# Substitutions at the interface of a minibinder with ribonuclease VapC

A leucine bordered by a cluster of arginines marks this site on the target, ribonuclease VapC from Pseudomonadota. The binder is a 74-residue minibinder that meets the site with its second and third helices. All structures and binding effects here are computed, and none of the binders has been made or assayed.

Target sequence: MNWLLDSNILIDYLNGIGPAADVIGKAEATSISRVTWIEVLVGAESPEQTKSLSAWLARFTIIEIDAAIAERAIELRRSRRLRLPDLLIWASAQVHGLILVSRNTRDFPADQPGIHVPYRIRRS

Starting binder: SESLIEKAKELKEKVDSGELTYDEALEEFAKLEKIFDELFDSGSLTDEEYDELFELFIKILMEILELRRKEKAN

Predicted complex (target, then binder):
């Protein structure tokens, strides 16, 4: 599978959202951005939790932010004003030819090529 | 410019000078980037401030990731 998971998928999983677990469980090797890695670890509340989350995150292929991704994010910014992590993640997917897997349809329109929406959050 | 721009520039100087380890630099980056997201979400940034912060944060992140590579290579 050539998926790049948005940060929200991992955060949903850690919060016990069943559909997120299904997404992660279907792919033996799925990519995340270094930015997603950072966002998950920022939420750690102790050094022990940091160690546990770091070990879990090692299951993903981590896409580093390089000059090509940075340049693409700056180009995307010109037409789409989003948070920095969102533009870096989207640029990573585009540069690497990966499918961006996200439930954030407001910022990542489902009608764009290369976006996959795997589930919806309740109450909507 | 805003206080966040000054704090980001200070972080860049600390990373460039070698004052911080990868872990220290990343922790500071994450704190400032969260503030950037909050200001963006609240509509508190001019287009010029958003553009400046965006490029500044990318530069800082790439320097931090280079620091990580150096620590791993040695």
């Amino acid at each position: 599978m050539n998926w790049l998971l948005d940060s929200n998928i991992l955060i949903d999983y850690l919060n016990g959202i069943g559909p997120a677990a299904d997404v992660i469980g279907k792919a033996e090797a799925t990519s995340i951005s270094r930015v997603t890695w950072i966002e998950v670890l920022v939420g750690a509340e102790s050094p022990e939790q940091t160690k546990s989350l770091s070990a879990w995150l090692a299951r993903f292929t981590i896409i580093e932010i390089d000059a090509a991704i940075a340049e693409r994010a700056i180009e995307l910014r010109r037409s789409r004003r989003l948070r920095l992590p969102d533009l870096l993640i989207w640029a990573s997917a585009q540069v690497h030819g990966l499918i961006l897997v996200s439930r954030n349809t407001r910022d990542f329109p489902a009608d764009q090529p290369g976006i996959h929406v795997p589930y919806r959050i309740r109450r909507s | 410019s805003e206080s966040l721009i000054e704090k980001a520039k200070e972080l860049k100087e600390k990373v460039d000078s070698g004052e911080l380890t990868y872990d220290e630099a990343l922790e500071e980056f994450a704190k400032l980037e969260k503030i950037f997201d909050e200001l963006f979400d609240s509509g508190s940034l001019t287009d010029e401030e958003y553009d400046e912060l965006f490029e500044l944060f990318i530069k800082i992140l790439m320097e931090i990731l280079e620091l990580r590579r150096k620590e791993k290579a040695n």

The leucine, target Leu84, touches binder Phe36, Phe54, Phe57 and Ile58. Nearby, target Arg77, Arg81 and Arg83 pair with acidic binder side chains. Each mutant is built on and compared with the best design so far, and its substitutions are kept only where stated.

## The hydrophobic center and its flanks

Tyr22→Glu + Ile58→Ala is predicted to weaken binding greatly. In helix 3, Ile58 rests against target Ala70, Leu84 and Leu88, whereas alanine only grazes Leu84. Tyr22 in helix 2 has just a marginal contact with target Trp37 to lose, so the missing bulk at position 58 is the likelier cause.

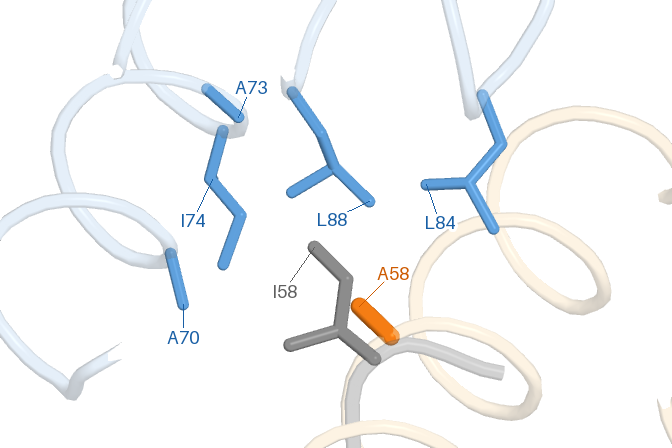
Ile58→Ala, with the old side chain in gray, the new in orange, and target residues including Ala70, Leu84 and Leu88 in blue. Each close-up shows one of several predicted models, with close polar atoms joined by dashes; the description keeps to bonds found in a majority of the models.

With Phe40→Tyr + Phe54→Ala, predicted affinity decreases. Tyr40 in helix 2 still lies along target Arg81, Leu82 and Arg83, adding a hydrogen bond to the Arg81 backbone. Phe54 in helix 3 fills a pocket of target Ala73, Ile74, Arg77, Leu84 and Leu87, but alanine reaches only Arg77, probably leaving a costly gap.

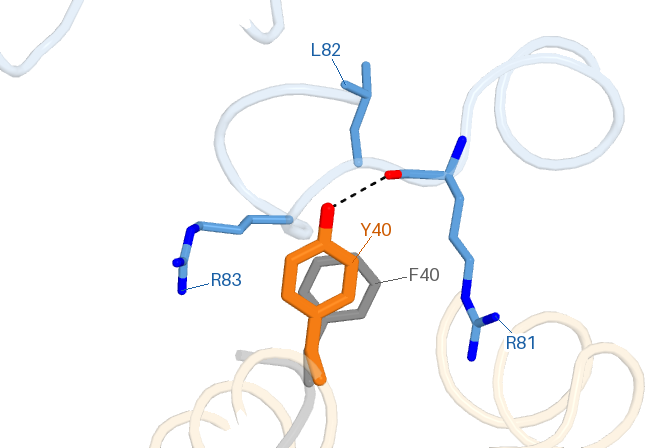
Phe40→Tyr beside target Arg81, Leu82 and Arg83.

Glu33→Asn + Phe54→Tyr + Leu61→Tyr is expected to hurt severely. Beforehand, Glu33 touches target Pro85, Phe54 fills its pocket and Leu61 skims the surface. The mutant cannot be placed reliably on the target, so contacts offer no explanation.

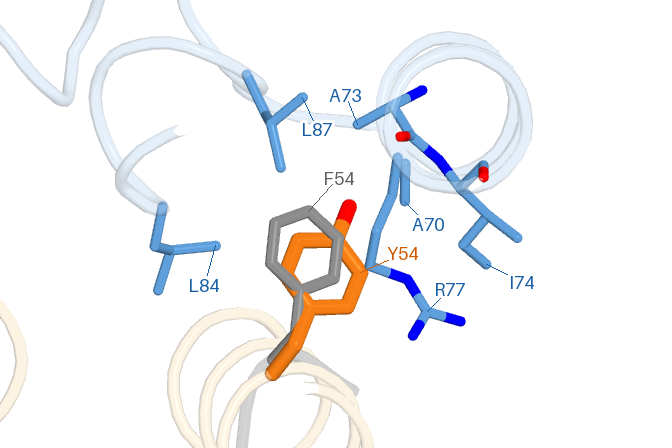
Phe54→Tyr among target Ala73, Ile74, Arg77, Leu84 and Leu87.

Phe29→Trp + Leu65→Gln is predicted to strengthen binding, and both substitutions are carried forward. Phe29 in helix 2 has no lasting contact, but the larger tryptophan reaches target Ile38. In helix 3, Leu65 lies against target Arg34 and Ile65, while glutamine only brushes target Glu64 and Ile65. Added nonpolar burial by tryptophan is a plausible reason, though neither change is isolated.

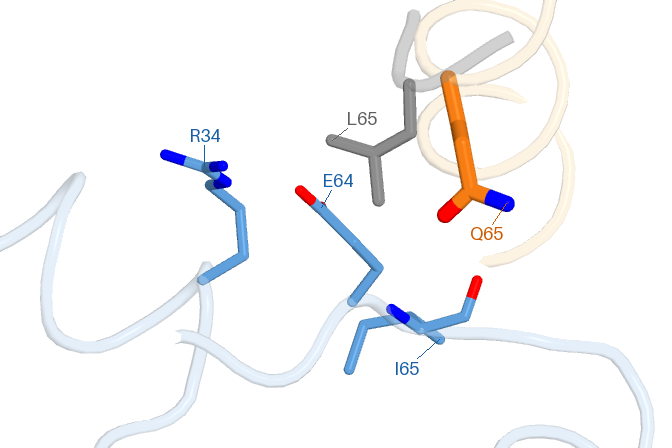
Leu65→Gln near target Arg34, Glu64 and Ile65.

## The arginine cluster and adjoining pocket

Predicted affinity decreases with Asp37→Asn + Phe40→Tyr + Lys59→Ile. Asn37 in helix 2 keeps the aspartate's contacts with target Arg83 and Pro85 without its charge near target Glu39. Tyr40 again bonds to the target backbone, and position 59 stays out of contact. These contacts do not explain the decline.

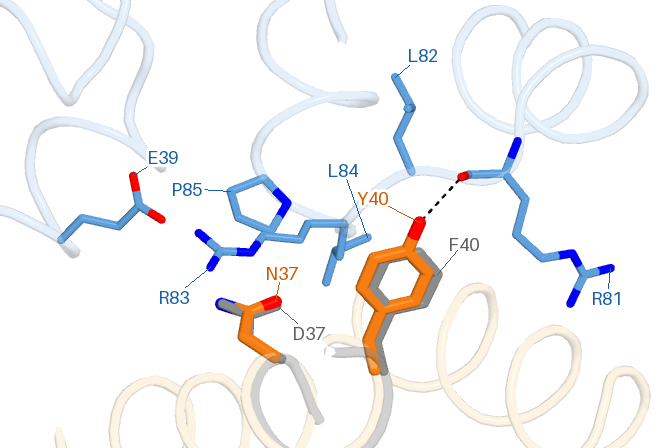
Phe40→Tyr + Asp37→Asn with target Glu39, Arg81, Arg83 and Pro85.

Glu33→Gly + Asp47→Arg + Tyr50→Phe leaves predicted affinity essentially unchanged. Glycine loses target Pro85, and Arg47 in helix 3 gives up a salt bridge to target Arg81. Phe50 stays against target Arg77 but loses Arg81 and the tyrosine's hydrogen bond to the target Leu82 backbone. These interactions appear dispensable, unless opposing effects cancel.

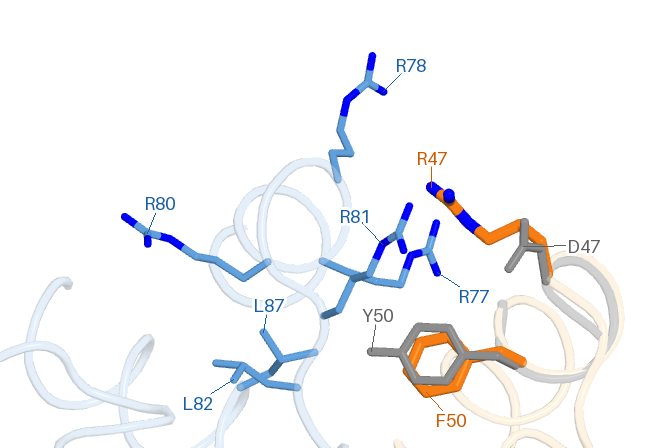
Tyr50→Phe + Asp47→Arg near target Arg77, Arg78, Arg81 and Leu82.

Tyr50→Pro + Leu61→Ala is predicted to weaken binding sharply. Pro50 retains only a faint contact with target Arg77, and Ala61 nearly loses the leucine's contact with target Ile65. Binder Asp51 also stops pairing with target Arg81. Unlike phenylalanine, proline removes the aromatic ring and may distort helix 3.

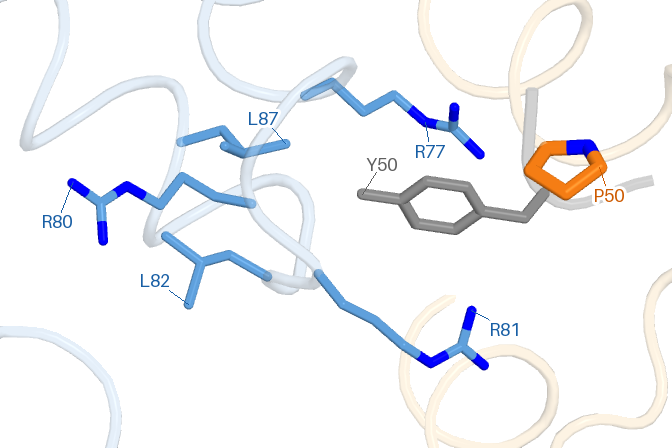
Tyr50→Pro beside target Arg77, Arg81, Leu82 and Leu87.

Phe40→Met + Ile58→Val is expected to hurt. Methionine touches the same target loop residues as phenylalanine, though perhaps less snugly than a flat ring. Valine keeps target Ala70 and Leu88 but falls short of Leu84, suggesting that even a little lost bulk matters here.

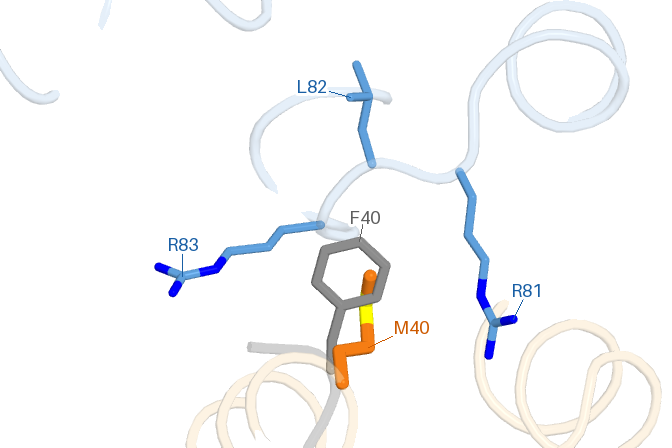
Phe40→Met alongside target Arg81, Leu82 and Arg83.

For Phe54→Tyr + Phe57→Tyr + Ile58→Arg, predicted affinity decreases steeply. Tyr54 adds hydrogen bonds to the backbone of target Ala70 and Ile74, and Tyr57 extends from target Leu84 to Pro85 and Leu88. Arg58, however, keeps only target Ala70. Bringing a charge and hydroxyls into this nonpolar patch probably costs more than the new contacts return.

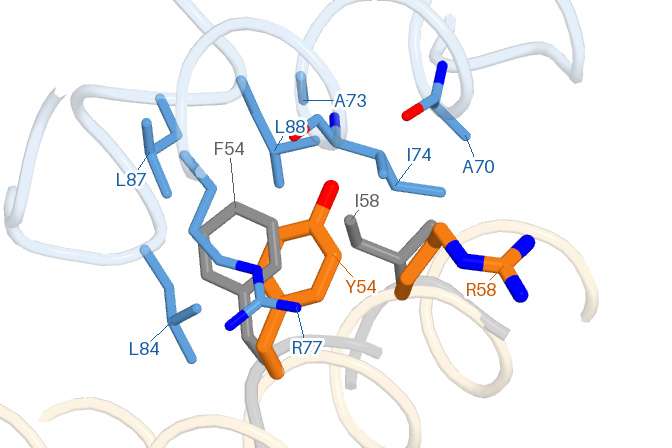
Phe54→Tyr + Ile58→Arg with target Ala70, Ile74, Leu84 and Leu88.

Phe36→Ile + Phe40→Glu + Asp41→Gln, all in helix 2, is predicted to weaken binding. Ile36 still touches target Leu84. Glu40 trades the ring's broad contact with the loop for a salt bridge to target Arg81, while Gln41 loses the bridge to target Arg83. An exposed ion pair may be a poor replacement for aromatic packing.

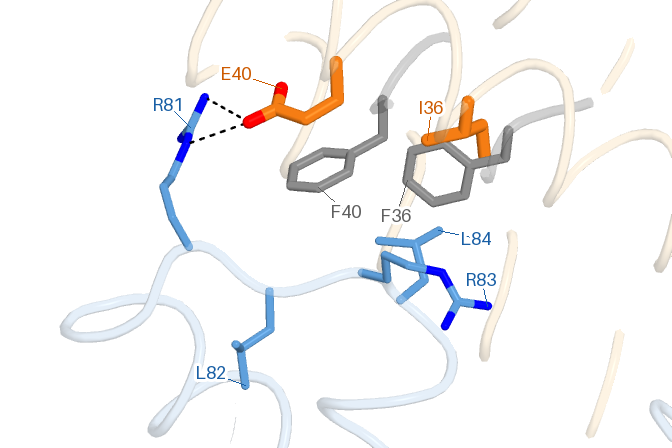
Phe40→Glu + Phe36→Ile near target Arg81, Leu82, Arg83 and Leu84.

## Along helix 3 and its neighbors

Glu55→Lys + Arg68→Met has little effect on predicted affinity. Lys55 loses the glutamate's contact with target Ile74 and its salt bridge to target Arg77. Met68 leans on target Arg34, removing a like-charge approach but also a bridge to target Glu64. These peripheral changes may be small or offsetting.

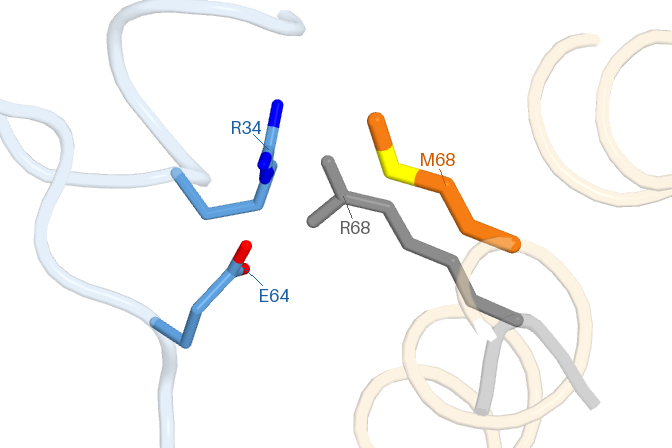
Arg68→Met with target Arg34 and Glu64.

Phe36→Val + Met62→Tyr + Arg68→Lys is expected to hurt considerably. Valine no longer reaches target Leu84, and Tyr62 leaves the methionine's place against target Asp66 and Ala67, merely grazing Ile65. Lys68 remains a positive charge near target Arg34, now without the Glu64 bridge. Any of these losses could contribute.

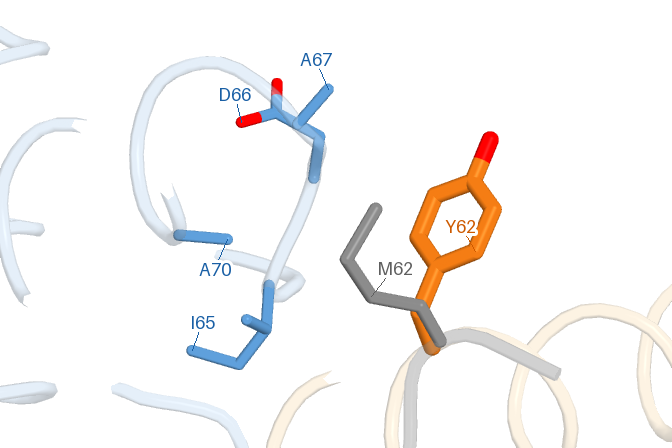
Met62→Tyr near target Ile65, Asp66, Ala67 and Ala70.

With Phe40→Asp + Phe54→Asp, predicted affinity decreases greatly. The rings that covered the target's Arg81–Arg83 loop and filled the pocket are gone, and no dependable bound arrangement emerges. Short acidic side chains presumably cannot replace that nonpolar surface, even beside arginines.

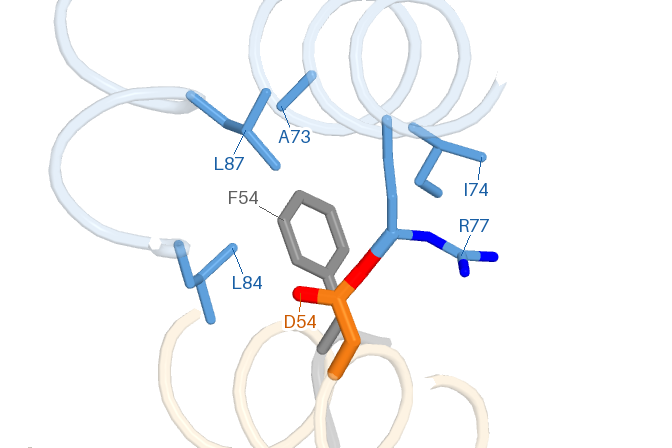
Phe54→Asp among target Ala73, Ile74, Arg77, Leu84 and Leu87.

Asp51→Lys + Phe54→Tyr is predicted to weaken binding. Asp51 forms salt bridges with target Arg77 and Arg81, whereas lysine sets a like charge beside Arg77. Tyr54 keeps the pocket contacts and bonds to the target Ala73 backbone. Repulsion, the cost of burying a hydroxyl, or both may be responsible.

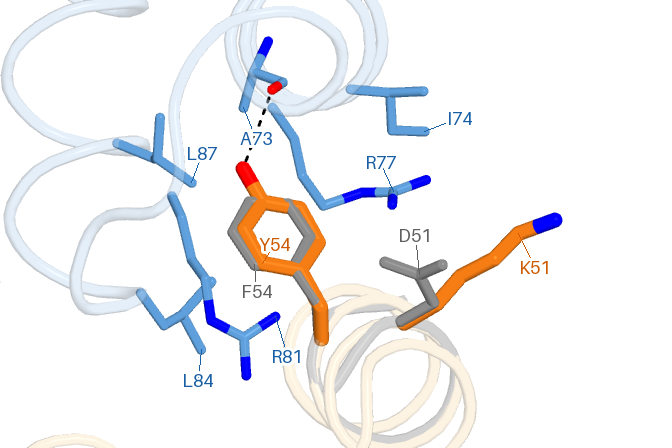
Phe54→Tyr + Asp51→Lys with target Ala73, Arg77, Arg81 and Leu84.

Asp41→Phe + Phe54→Tyr + Arg68→Asp is expected to hurt badly. Phe41 touches target Arg83 but cannot keep the salt bridge, and Asp68 loses its hold on target Glu64. Tyr54 gains backbone hydrogen bonds but loses target Arg77. The new bonds apparently fail to offset the lost pairing and packing.

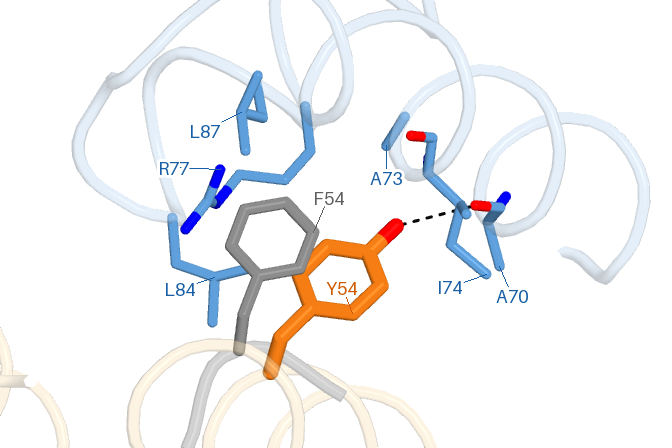
Phe54→Tyr beside target Ala70, Ile74, Arg77 and Leu87.

## Along helix 2 and its neighbors

Predicted affinity increases with Leu26→Phe + Asp37→Asn + Tyr50→Phe, and all three are carried forward. Phe26 keeps the leucine's contacts with target Trp37 and Ile38 and adds Arg34. Asn37 stays on target Arg83 and removes a negative charge near Glu39. Phe50 loses target Arg81 and the backbone hydrogen bond but touches target Leu87 as well as Arg77. Asn37 and Phe50 appear in earlier mutants that bring no gain, which points to Phe26 without isolating it.

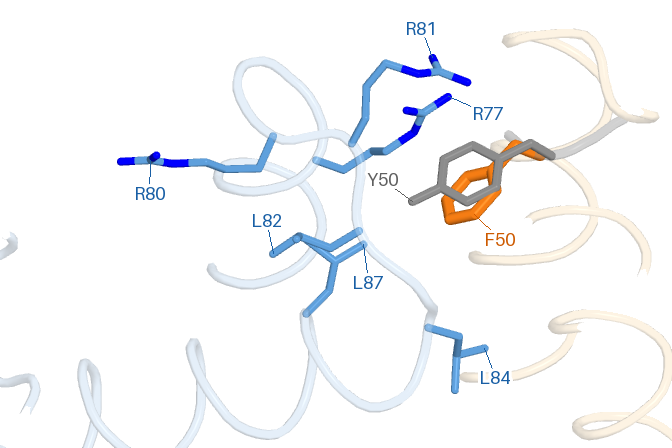
Tyr50→Phe with target Arg77, Arg81, Leu82 and Leu87.

Asn37→Ile + Phe40→Met + Met62→Phe is predicted to weaken binding greatly. Ile37 keeps target Arg83 and adds Pro85, Met40 loses target Arg81, and Phe62 shifts from target Ile65 and Asp66 to Asp66 and Ala67. Poorer coverage of the loop may contribute, but these modest shifts do not explain so large a decline.

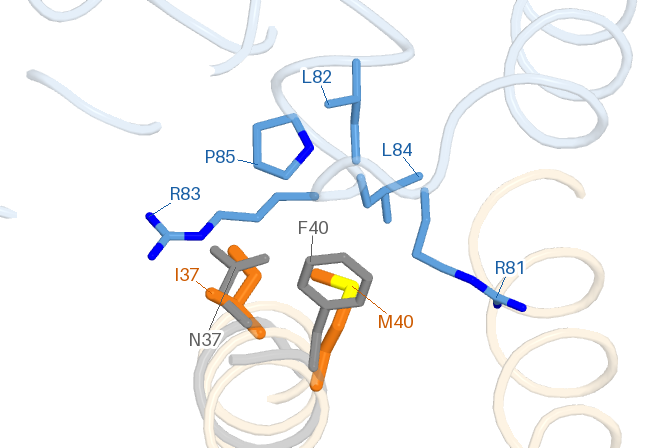
Phe40→Met + Asn37→Ile near target Arg81, Leu82, Arg83 and Pro85.

## The whole interface

The best design overall carries Leu26→Phe + Phe29→Trp + Asp37→Asn + Tyr50→Phe + Leu65→Gln and is predicted to bind far more strongly than the starting binder.

Final binder: SESLIEKAKELKEKVDSGELTYDEAFEEWAKLEKIFNELFDSGSLTDEEFDELFELFIKILMEIQELRRKEKAN

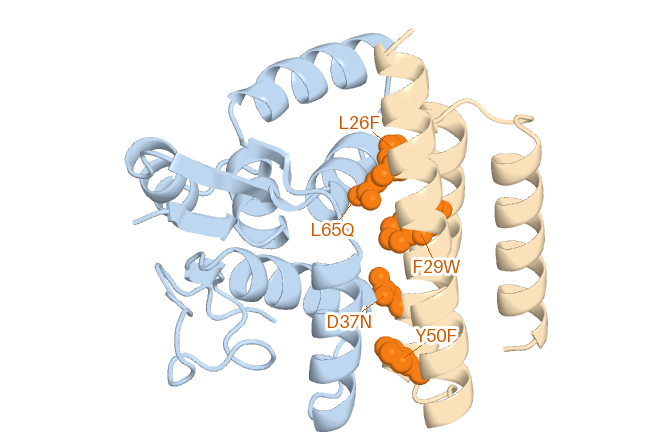
The final complex, with the target in pale blue, the binder in pale orange, and side chains that differ from the start as orange spheres.

Because every mutant combines substitutions, preferences at single positions are inferences. The predictions favor a nonpolar center around target Leu84, Leu87 and Leu88, built from binder Phe36, Phe54, Phe57 and Ile58, with methionine nearby at 62. Against the target's arginines they favor both rings and acids: phenylalanine at 40, phenylalanine or tyrosine at 50, and aspartates at 41 and 51. Large aromatics at binder positions 26 and 29 extend the interface over target Ile38, while positions 33, 47 and 55 appear tolerant.

The predictions disfavor smaller or charged side chains in the center, proline at 50 and a positive charge at 51. Every mutant that replaces Phe40 or Phe54 is expected to bind less well, even where tyrosine adds a hydrogen bond, so plain nonpolar rings remain the favored choice at both.